Student: The target is a YbaB/EbfC family nucleoid-associated protein from Glycomyces, with this sequence: MDFPPIDPESARARLAQWKERTDQMAADTQALAAQVQALRVTATDPNGLAEITVDHTGSPVDLVFSSRIKRVPEEAAANAVLEAIRAAKIELAEQSREIVESTVGAESSAGNAFISGLKRQFGDDAEQEGRR

The starting minibinder is: SINEIFNLKFILDKFKEYAKIIPEIEELMEGKVNADRIKRLIKILEDIIKTDEDVDKEDIEFLLNYVKQLEEKYKKEE

This is the structural model for those sequences.
């Protein structure tokens, strides 16, 4: 207790425990990153004029218009696209959070770092828009 | 978006670094003793205890004390 000699087998047991935990956390982090990187999220504007699909970075990768787009002013069509992108980014943040909670739990170091990053990018950090 | 994936990569790199340290401690236990290696491992373990909130600090402190015990043995034999 107050530093009796540590026998080698006790040290090996503690090292094995640390190795097992480290390997598990690395595997969990890698699985989380892979699931996030595979995310594709589709959303529409409130009026259903534009449908945008974004990848895990929030970059648009697909756009589909309703046939009703032909009956609206160009400005309304442009606003519909911007609103669909906004909605898709919000949904991306929510689905990313759900993956973290279901895969590795919110208590893990990887989960906490990821959730903190989502809040900075998509959540209540709208006032901090300007990349920081 | 890319910065958040990058944060996960930093965390993964931390666990991969720990996985490299573990074999070095195993080599010390096998008698492959080197003064520079022992001192480096002591500092690494001390830094982990101070900075990493997710490790089991009792396990890391146990290993730190064991490496210090090996250092004392090495100094007496030299």
């Amino acid at each position: 207790m107050d530093f009796p000699p540590i026998d080698p087998e006790s040290a090996r047991a503690r090292l094995a425990q640390w190795k097992e935990r480290t390997d598990q956390m690395a595997a969990d982090t890698q699985a989380l990153a892979a699931q996030v990187q595979a995310l594709r999220v589709t959303a529409t504007d409130p009026n259903g004029l534009a449908e945008i699909t974004v990848d895990h970075t929030g970059s648009p990768v697909d756009l589909v218009f309703s046939s009703r787009i032909k009956r609206v002013p160009e400005e309304a069509a442009a606003n519909a696209v911007l609103e669909a992108i906004r909605a898709a980014k919000i949904e991306l943040a929510e689905q990313s959070r759900e993956i973290v909670e279901s895969t590795v739990g919110a208590e893990s170091s990887a989960g906490n770092a990821f959730i903190s990053g989502l809040k900075r990018q998509f959540g209540d950090d709208a006032e901090q828009e300007g990349r920081r | 978006s890319i910065n958040e994936i990058f944060n996960l990569k930093f965390i993964l790199d931390k666990f991969k670094e720990y996985a490299k340290i573990i074999p070095e401690i195993e080599e010390l236990m096998e008698g492959k003793v080197n003064a520079d290696r022992i001192k480096r491992l002591i500092k690494i373990l001390e830094d982990i205890i101070k900075t990493d909130e997710d490790v089991d600090k009792e396990d890391i402190e146990f290993l730190l004390n064991y490496v210090k015990q090996l250092e004392e043995k090495y100094k007496k034999e030299e």

Tutor: All structures and outcomes here are computed predictions rather than measurements.

Student: What does Tyr66→Ile do in the binder's fourth helix?

Tutor: It gives a predicted loss, so the starting design remains our reference. Tyrosine lies against target Ile6, Pro8 and Ala11, while isoleucine no longer reaches Pro8. The broad ring probably covers this nonpolar patch better.

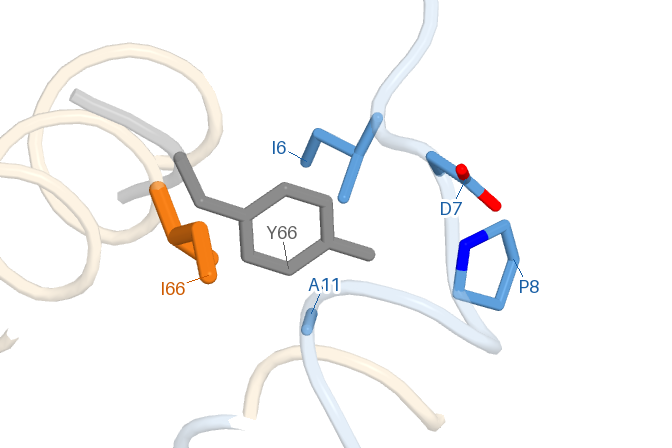
Tyr66→Ile beside target Ile6, Pro8 and Ala11, with the old side chain gray, the new one orange and target residues blue. These views use one predicted model apiece and draw its polar contacts as dashes; only those that persist from model to model count as bonds in the text.

Student: What about Asp59→Asn, in the same helix?

Tutor: The modelled interaction gets stronger, and this candidate becomes the reference. Aspartate forms a salt bridge with target Arg14. Asparagine instead rests against that arginine and hydrogen-bonds to both its side chain and its backbone. An amide can donate as well as accept hydrogen bonds, which may matter more here than charge.

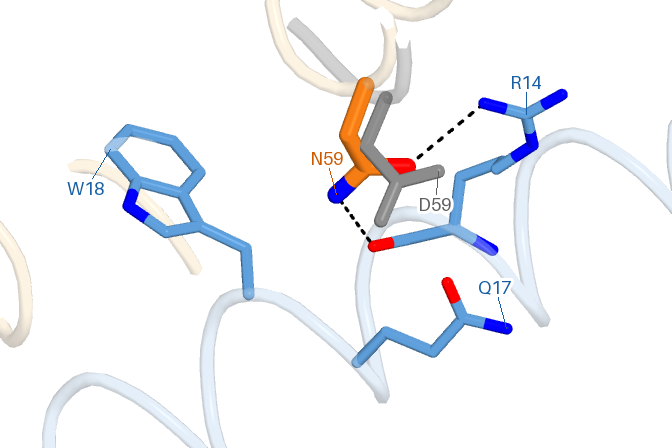
Asp59→Asn with target Arg14, Gln17 and Trp18.

Student: Suppose we combine Glu4→Tyr + Leu12→Glu + Ile60→Ser + Gln69→Leu.

Tutor: That is a large predicted loss. In the first helix, Tyr4 reaches target His56 and Leu118 but gives up the salt bridge to Arg120. Glu12 loses target Ala26, Ser60 trades packing on target Trp18 for a hydrogen bond, and Leu69 cannot hydrogen-bond to target Ile6. Losing nonpolar side chains at 12 and 60 may hurt, but no change is isolated.

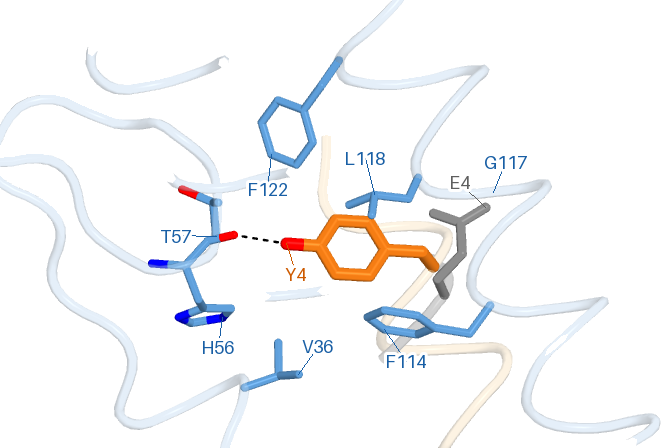
Glu4→Tyr with target His56, Phe114, Gly117 and Leu118.

Student: And Tyr18→Ile + Ile22→Ser + Phe62→Tyr + Gln69→Leu?

Tutor: It is far inferior by the score, and its placement on the target is too uncertain to describe. In the reference, Ile22 of the second helix sits against target Leu15, Trp18 and Lys19. Small, polar serine might fill that space poorly, though any of the changes could be responsible.

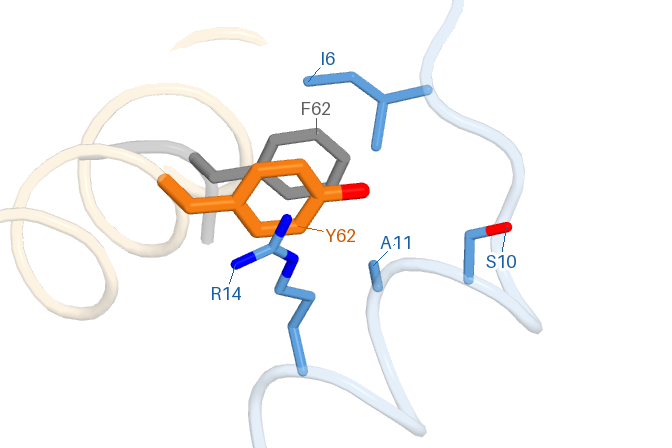
Phe62→Tyr with target Ile6, Ser10, Ala11 and Arg14.

Student: How does Tyr18→Asn fare alone?

Tutor: It is predicted to be tolerated, with no real gain, so the reference stays. Asparagine keeps the contact with target Trp18 and loses Thr22. The ring appears dispensable at this second-helix position.

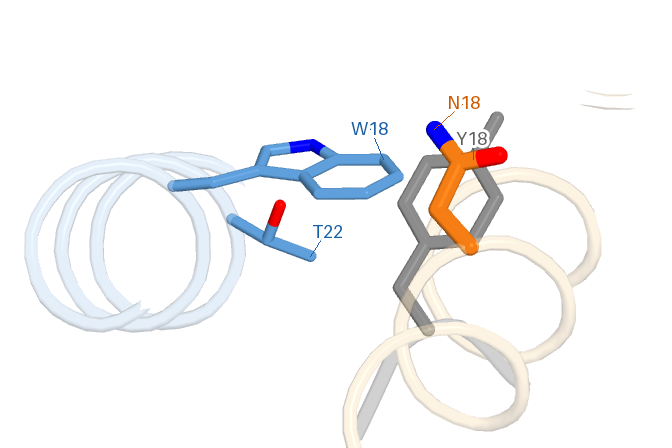
Tyr18→Asn with target Trp18 and Thr22.

Student: What of Tyr18→Asn + Lys32→Asn + Asn59→Asp + Lys76→Ala?

Tutor: The modelled interaction gets much weaker. Asp59 makes salt bridges with target Arg14 and Arg21, while binder positions 32 and 76 have no lasting contact either way. Since Asn18 alone is tolerated and asparagine is already favored at 59, that reversal is a likely contributor, though it may not explain the whole drop.

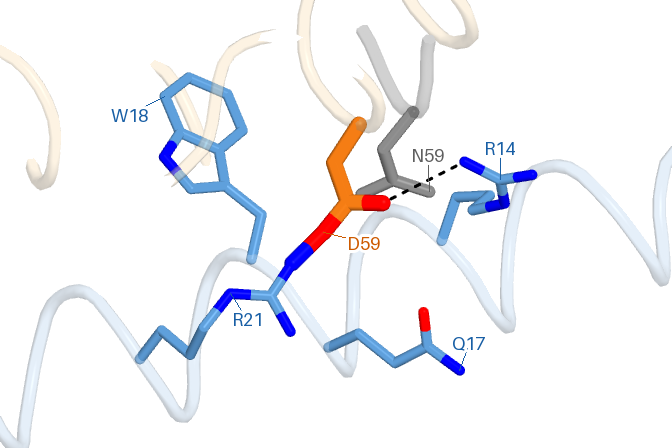
Asn59→Asp with target Arg14, Trp18 and Arg21.

Student: How about Leu63→Tyr, in the fourth helix?

Tutor: This is predicted to be damaging. Both side chains touch target Arg14, Leu15 and Trp18, and tyrosine adds hydrogen bonds to the backbone of Ala11 and Leu15. But the binder shifts, and its Ile21 and Leu45 lose target Trp18, suggesting that the ring is too bulky.

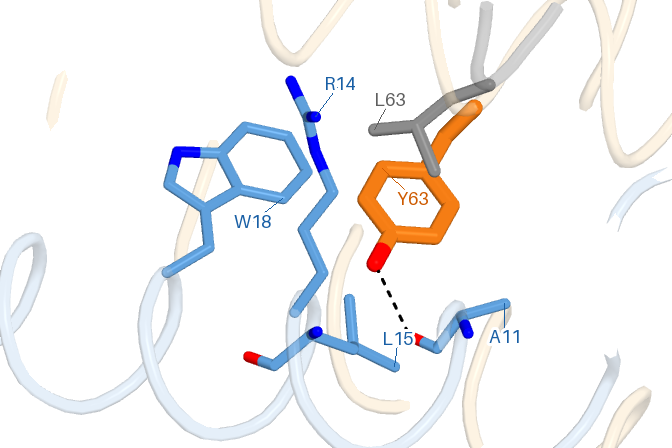
Leu63→Tyr with target Ala11, Arg14, Leu15 and Trp18, the old binder laid onto the new pose.

Student: What happens with Glu4→Phe + Phe15→His + Ile22→Met + Leu63→Phe?

Tutor: The candidate is inferior by the score. Phe4 only grazes target Val36, His15 loses target Met25, and Met22 adds target Thr22. Phe63 keeps leucine's partners, yet the binder moves, and its Leu45 and Ile48 leave target Trp18. That echoes the crowding suspected with Tyr63, although the other changes share the suspicion.

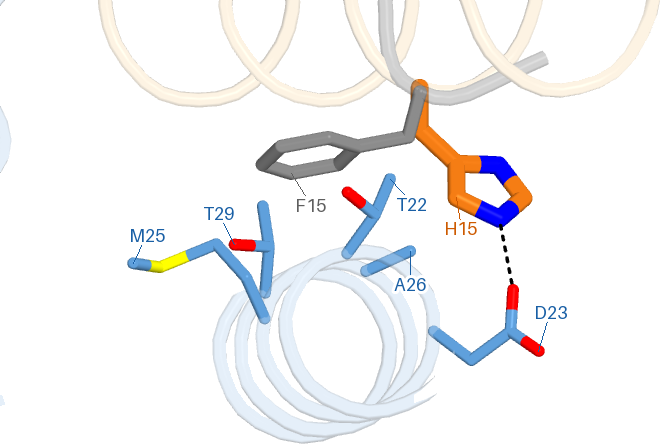
Phe15→His with target Thr22, Met25 and Ala26.

Student: And Asp54→Val, in the loop before the fourth helix?

Tutor: It brings a predicted loss. Asp54 hydrogen-bonds to the side chain and backbone of target Ser109, and through its own backbone to Arg21. Valine holds no stable contact, and the binder shifts. The aspartate probably anchors this loop in a way a nonpolar side chain cannot.

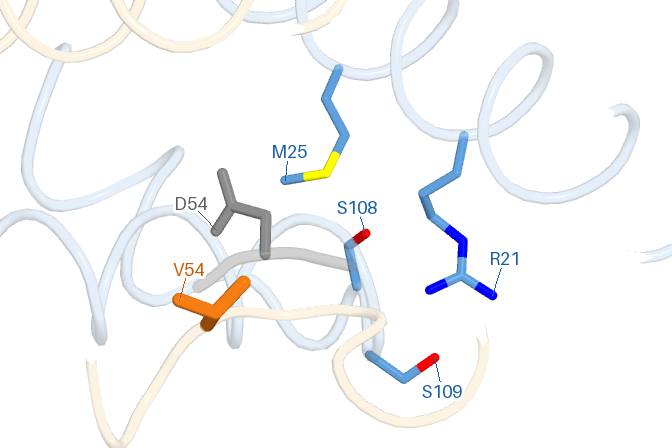
Asp54→Val with target Arg21, Met25, Ser108 and Ser109.

Student: What does Phe15→Tyr do in the second helix?

Tutor: The predicted outcome is essentially unchanged, and we keep the reference. Either ring lies against target Thr22, Met25 and Ala26, so the hydroxyl seems to fit without adding anything.

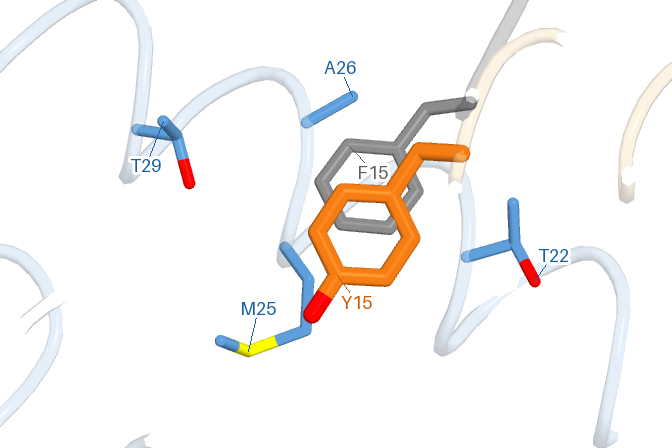
Phe15→Tyr with target Thr22, Met25 and Ala26.

Student: What about Glu53→Lys, in the loop?

Tutor: This is predicted to be advantageous, making it the new reference. Neither side chain touches the target consistently, so the contacts do not explain the gain. Reversing the charge might act over a distance, but that is conjecture.

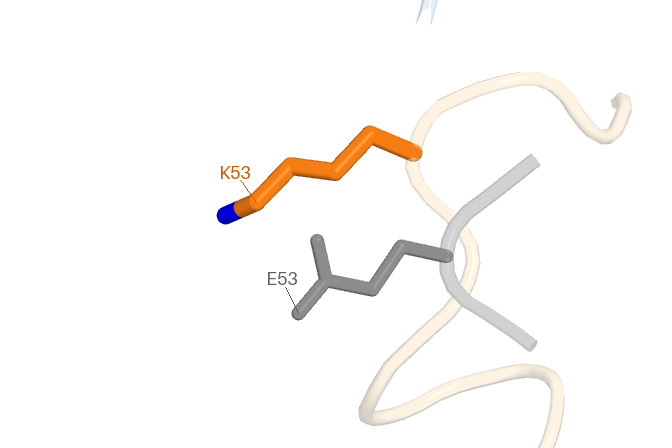
Glu53→Lys, with no target residue close enough to be drawn.

Student: How does Phe6→Tyr + Ile11→Val + Phe15→Tyr + Phe62→Gln compare?

Tutor: It is superior by the score, and all these changes carry forward. In the first helix, Phe6 has no settled contact, whereas Tyr6 lies against target Phe114, Gly117 and Leu118 and hydrogen-bonds to the His56 backbone. Val11 keeps target Ala110, and Tyr15 keeps its partners. Gln62 exchanges target Ser10 and Ala11 for Phe3 and Ile6, retaining Arg14. Binder Lys53 also now reaches target Glu107 and Ser108. Tyr6 is a plausible contributor, but the credit belongs to the group.

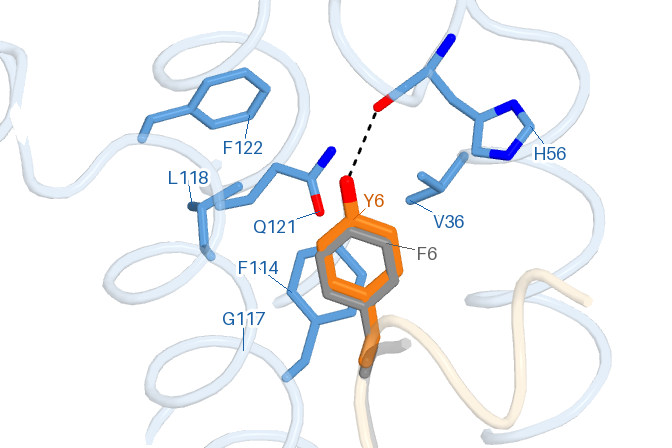
Phe6→Tyr with target His56, Phe114, Gly117 and Leu118.

Student: And Met29→Ile, in the second helix?

Tutor: It is predicted to be tolerated but no better, so methionine stays. Isoleucine keeps target Ala11 and Arg12 and swaps Leu15 for Pro8. Either nonpolar shape seems to serve.

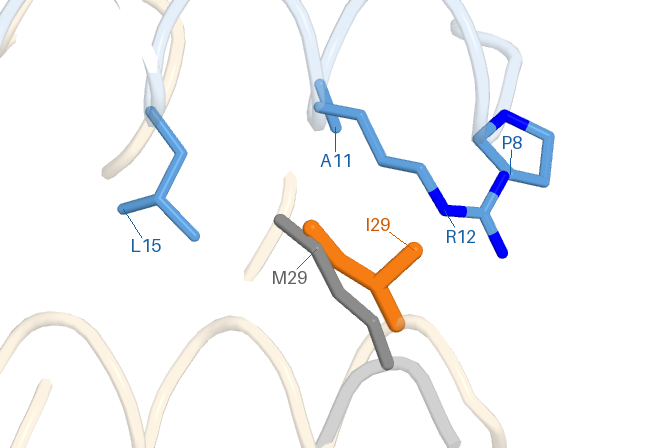
Met29→Ile with target Pro8, Ala11, Arg12 and Leu15.

Student: Suppose we take Ile5→Ser + Tyr15→Val + Glu30→Lys + Leu45→Ile.

Tutor: The predicted loss is large. Binder positions 5 and 30 lose only marginal contacts. Val15 keeps the ring's partners, presumably covering them less fully, while Ile45 in the third helix loses target Trp18. Binder Tyr6 also drops its hydrogen bond to target His56. Thinner packing may be the cause, but the changes cannot be separated.

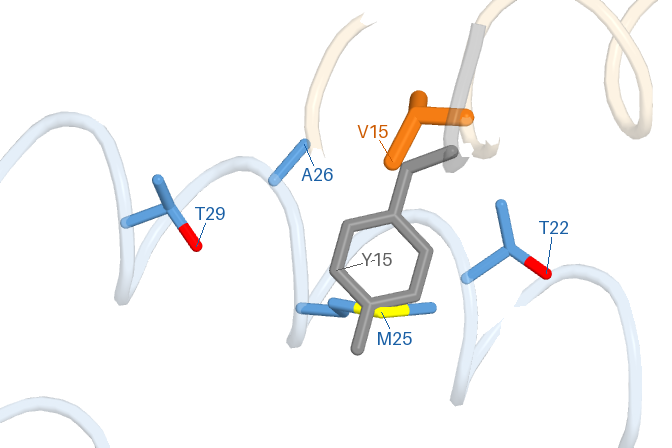
Tyr15→Val with target Thr22, Met25 and Ala26.

Student: What about Leu8→Gln, early in the second helix?

Tutor: The modelled interaction weakens. Leucine nestles among target Thr29, Leu32, Ala33, Ala110 and Phe114. Glutamine hydrogen-bonds to the Ala110 backbone but loses Leu32 and Ala33, and binder Ile2 leaves target Val36 and Gln37. A polar amide probably suits this largely hydrophobic pocket poorly.

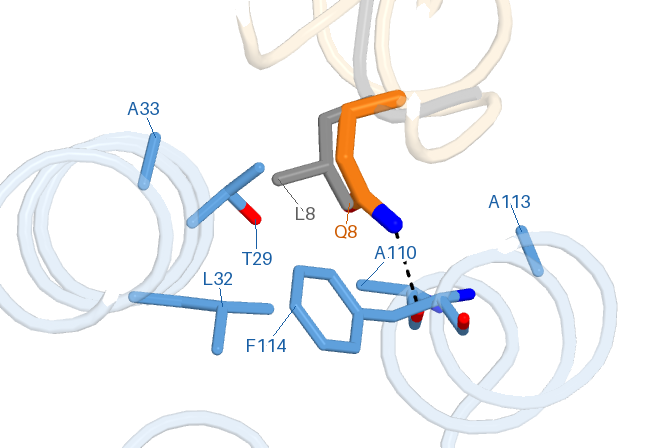
Leu8→Gln with target Thr29, Leu32, Ala33, Ala110 and Phe114.

Student: How does Tyr6→Phe + Asn7→Gly + Tyr18→Asn + Gln62→Phe fare?

Tutor: The combination is predicted to be damaging. Phe6 keeps tyrosine's packing but lacks the hydrogen bond to target His56, and Gly7 loses the one to target Arg120. Asn18 again gives up target Thr22, while Phe62 trades target Phe3 and Ile6 for Ser10. The missing hydrogen bonds may matter, though neither is tested alone.

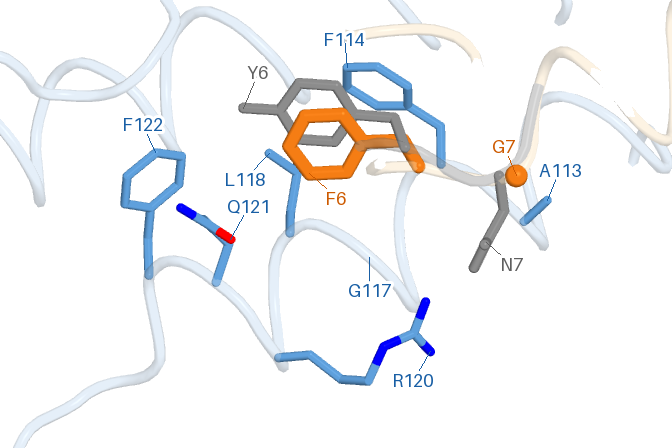
Tyr6→Phe + Asn7→Gly with target Ala113, Phe114, Leu118 and Arg120.

Student: And Ile2→Lys + Ile5→Lys + Ile25→Met + Asp54→Asn?

Tutor: The modelled interaction becomes far weaker. Lys2 abandons isoleucine's contacts with target Ala33, Val36, Gln37 and His56, and Lys5 finds no stable partner. Met25 still touches target Leu15, but Asn54 lacks aspartate's hydrogen bonds to target Ser109. Loosening both the first helix and the loop could account for the drop, with the shares unknown.

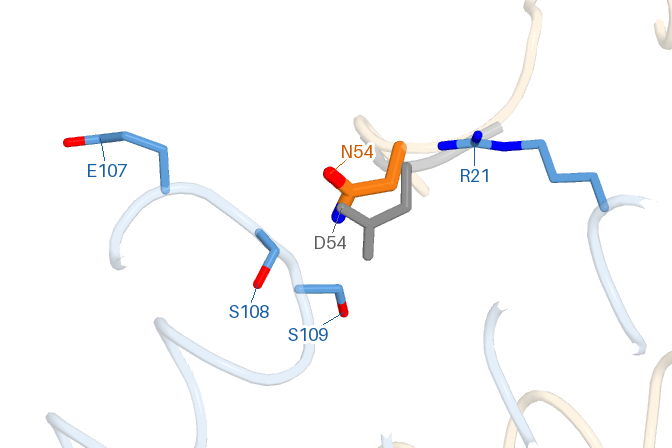
Asp54→Asn with target Arg21, Ser108 and Ser109.

Student: Which design is best overall?

Tutor: The one carrying Phe6→Tyr + Ile11→Val + Phe15→Tyr + Glu53→Lys + Asp59→Asn + Phe62→Gln. It shows a large predicted gain over the start, with a confidently modelled interface. Its sequence is: SINEIYNLKFVLDKYKEYAKIIPEIEELMEGKVNADRIKRLIKILEDIIKTDKDVDKENIEQLLNYVKQLEEKYKKEE

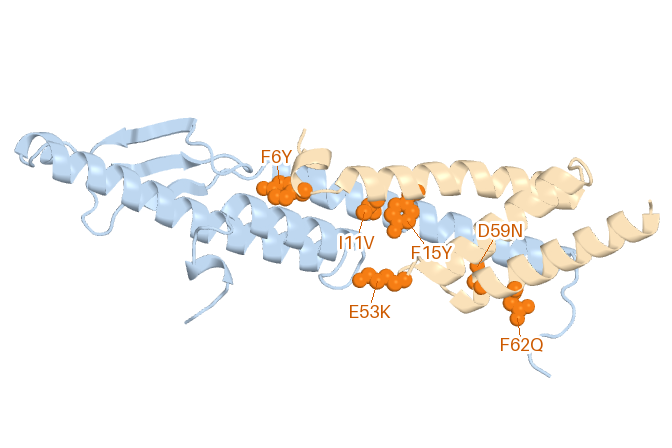
The whole final complex, with the target pale blue, the binder pale orange and side chains that differ from the start as orange spheres.

Student: So what does this target want from a binder?

Tutor: The predictions favor a nonpolar face along the target's long helix. Binder Ile21, Ile22, Leu45, Ile48, Ile60 and Leu63 surround target Trp18, with leucine preferred to a ring at 63. Binder Leu8 fills the pocket by target Leu32 and Phe114, and Tyr66 covers target Pro8. Position 15 takes either phenylalanine or tyrosine, and 18 and 29 allow some variation.

Among polar residues, they favor Asn59 against target Arg14, Asp54 against target Ser109, and lysine over glutamate at 53. Binder Ile2, Tyr6, Asn7 and Gln62 also look useful, though that evidence comes only from combined changes.

They disfavor a polar side chain at 8, bulk at 63, a smaller side chain at 66 and a nonpolar one at 54. An added hydrogen bond or salt bridge is no guarantee of a predicted gain, especially when it costs existing packing.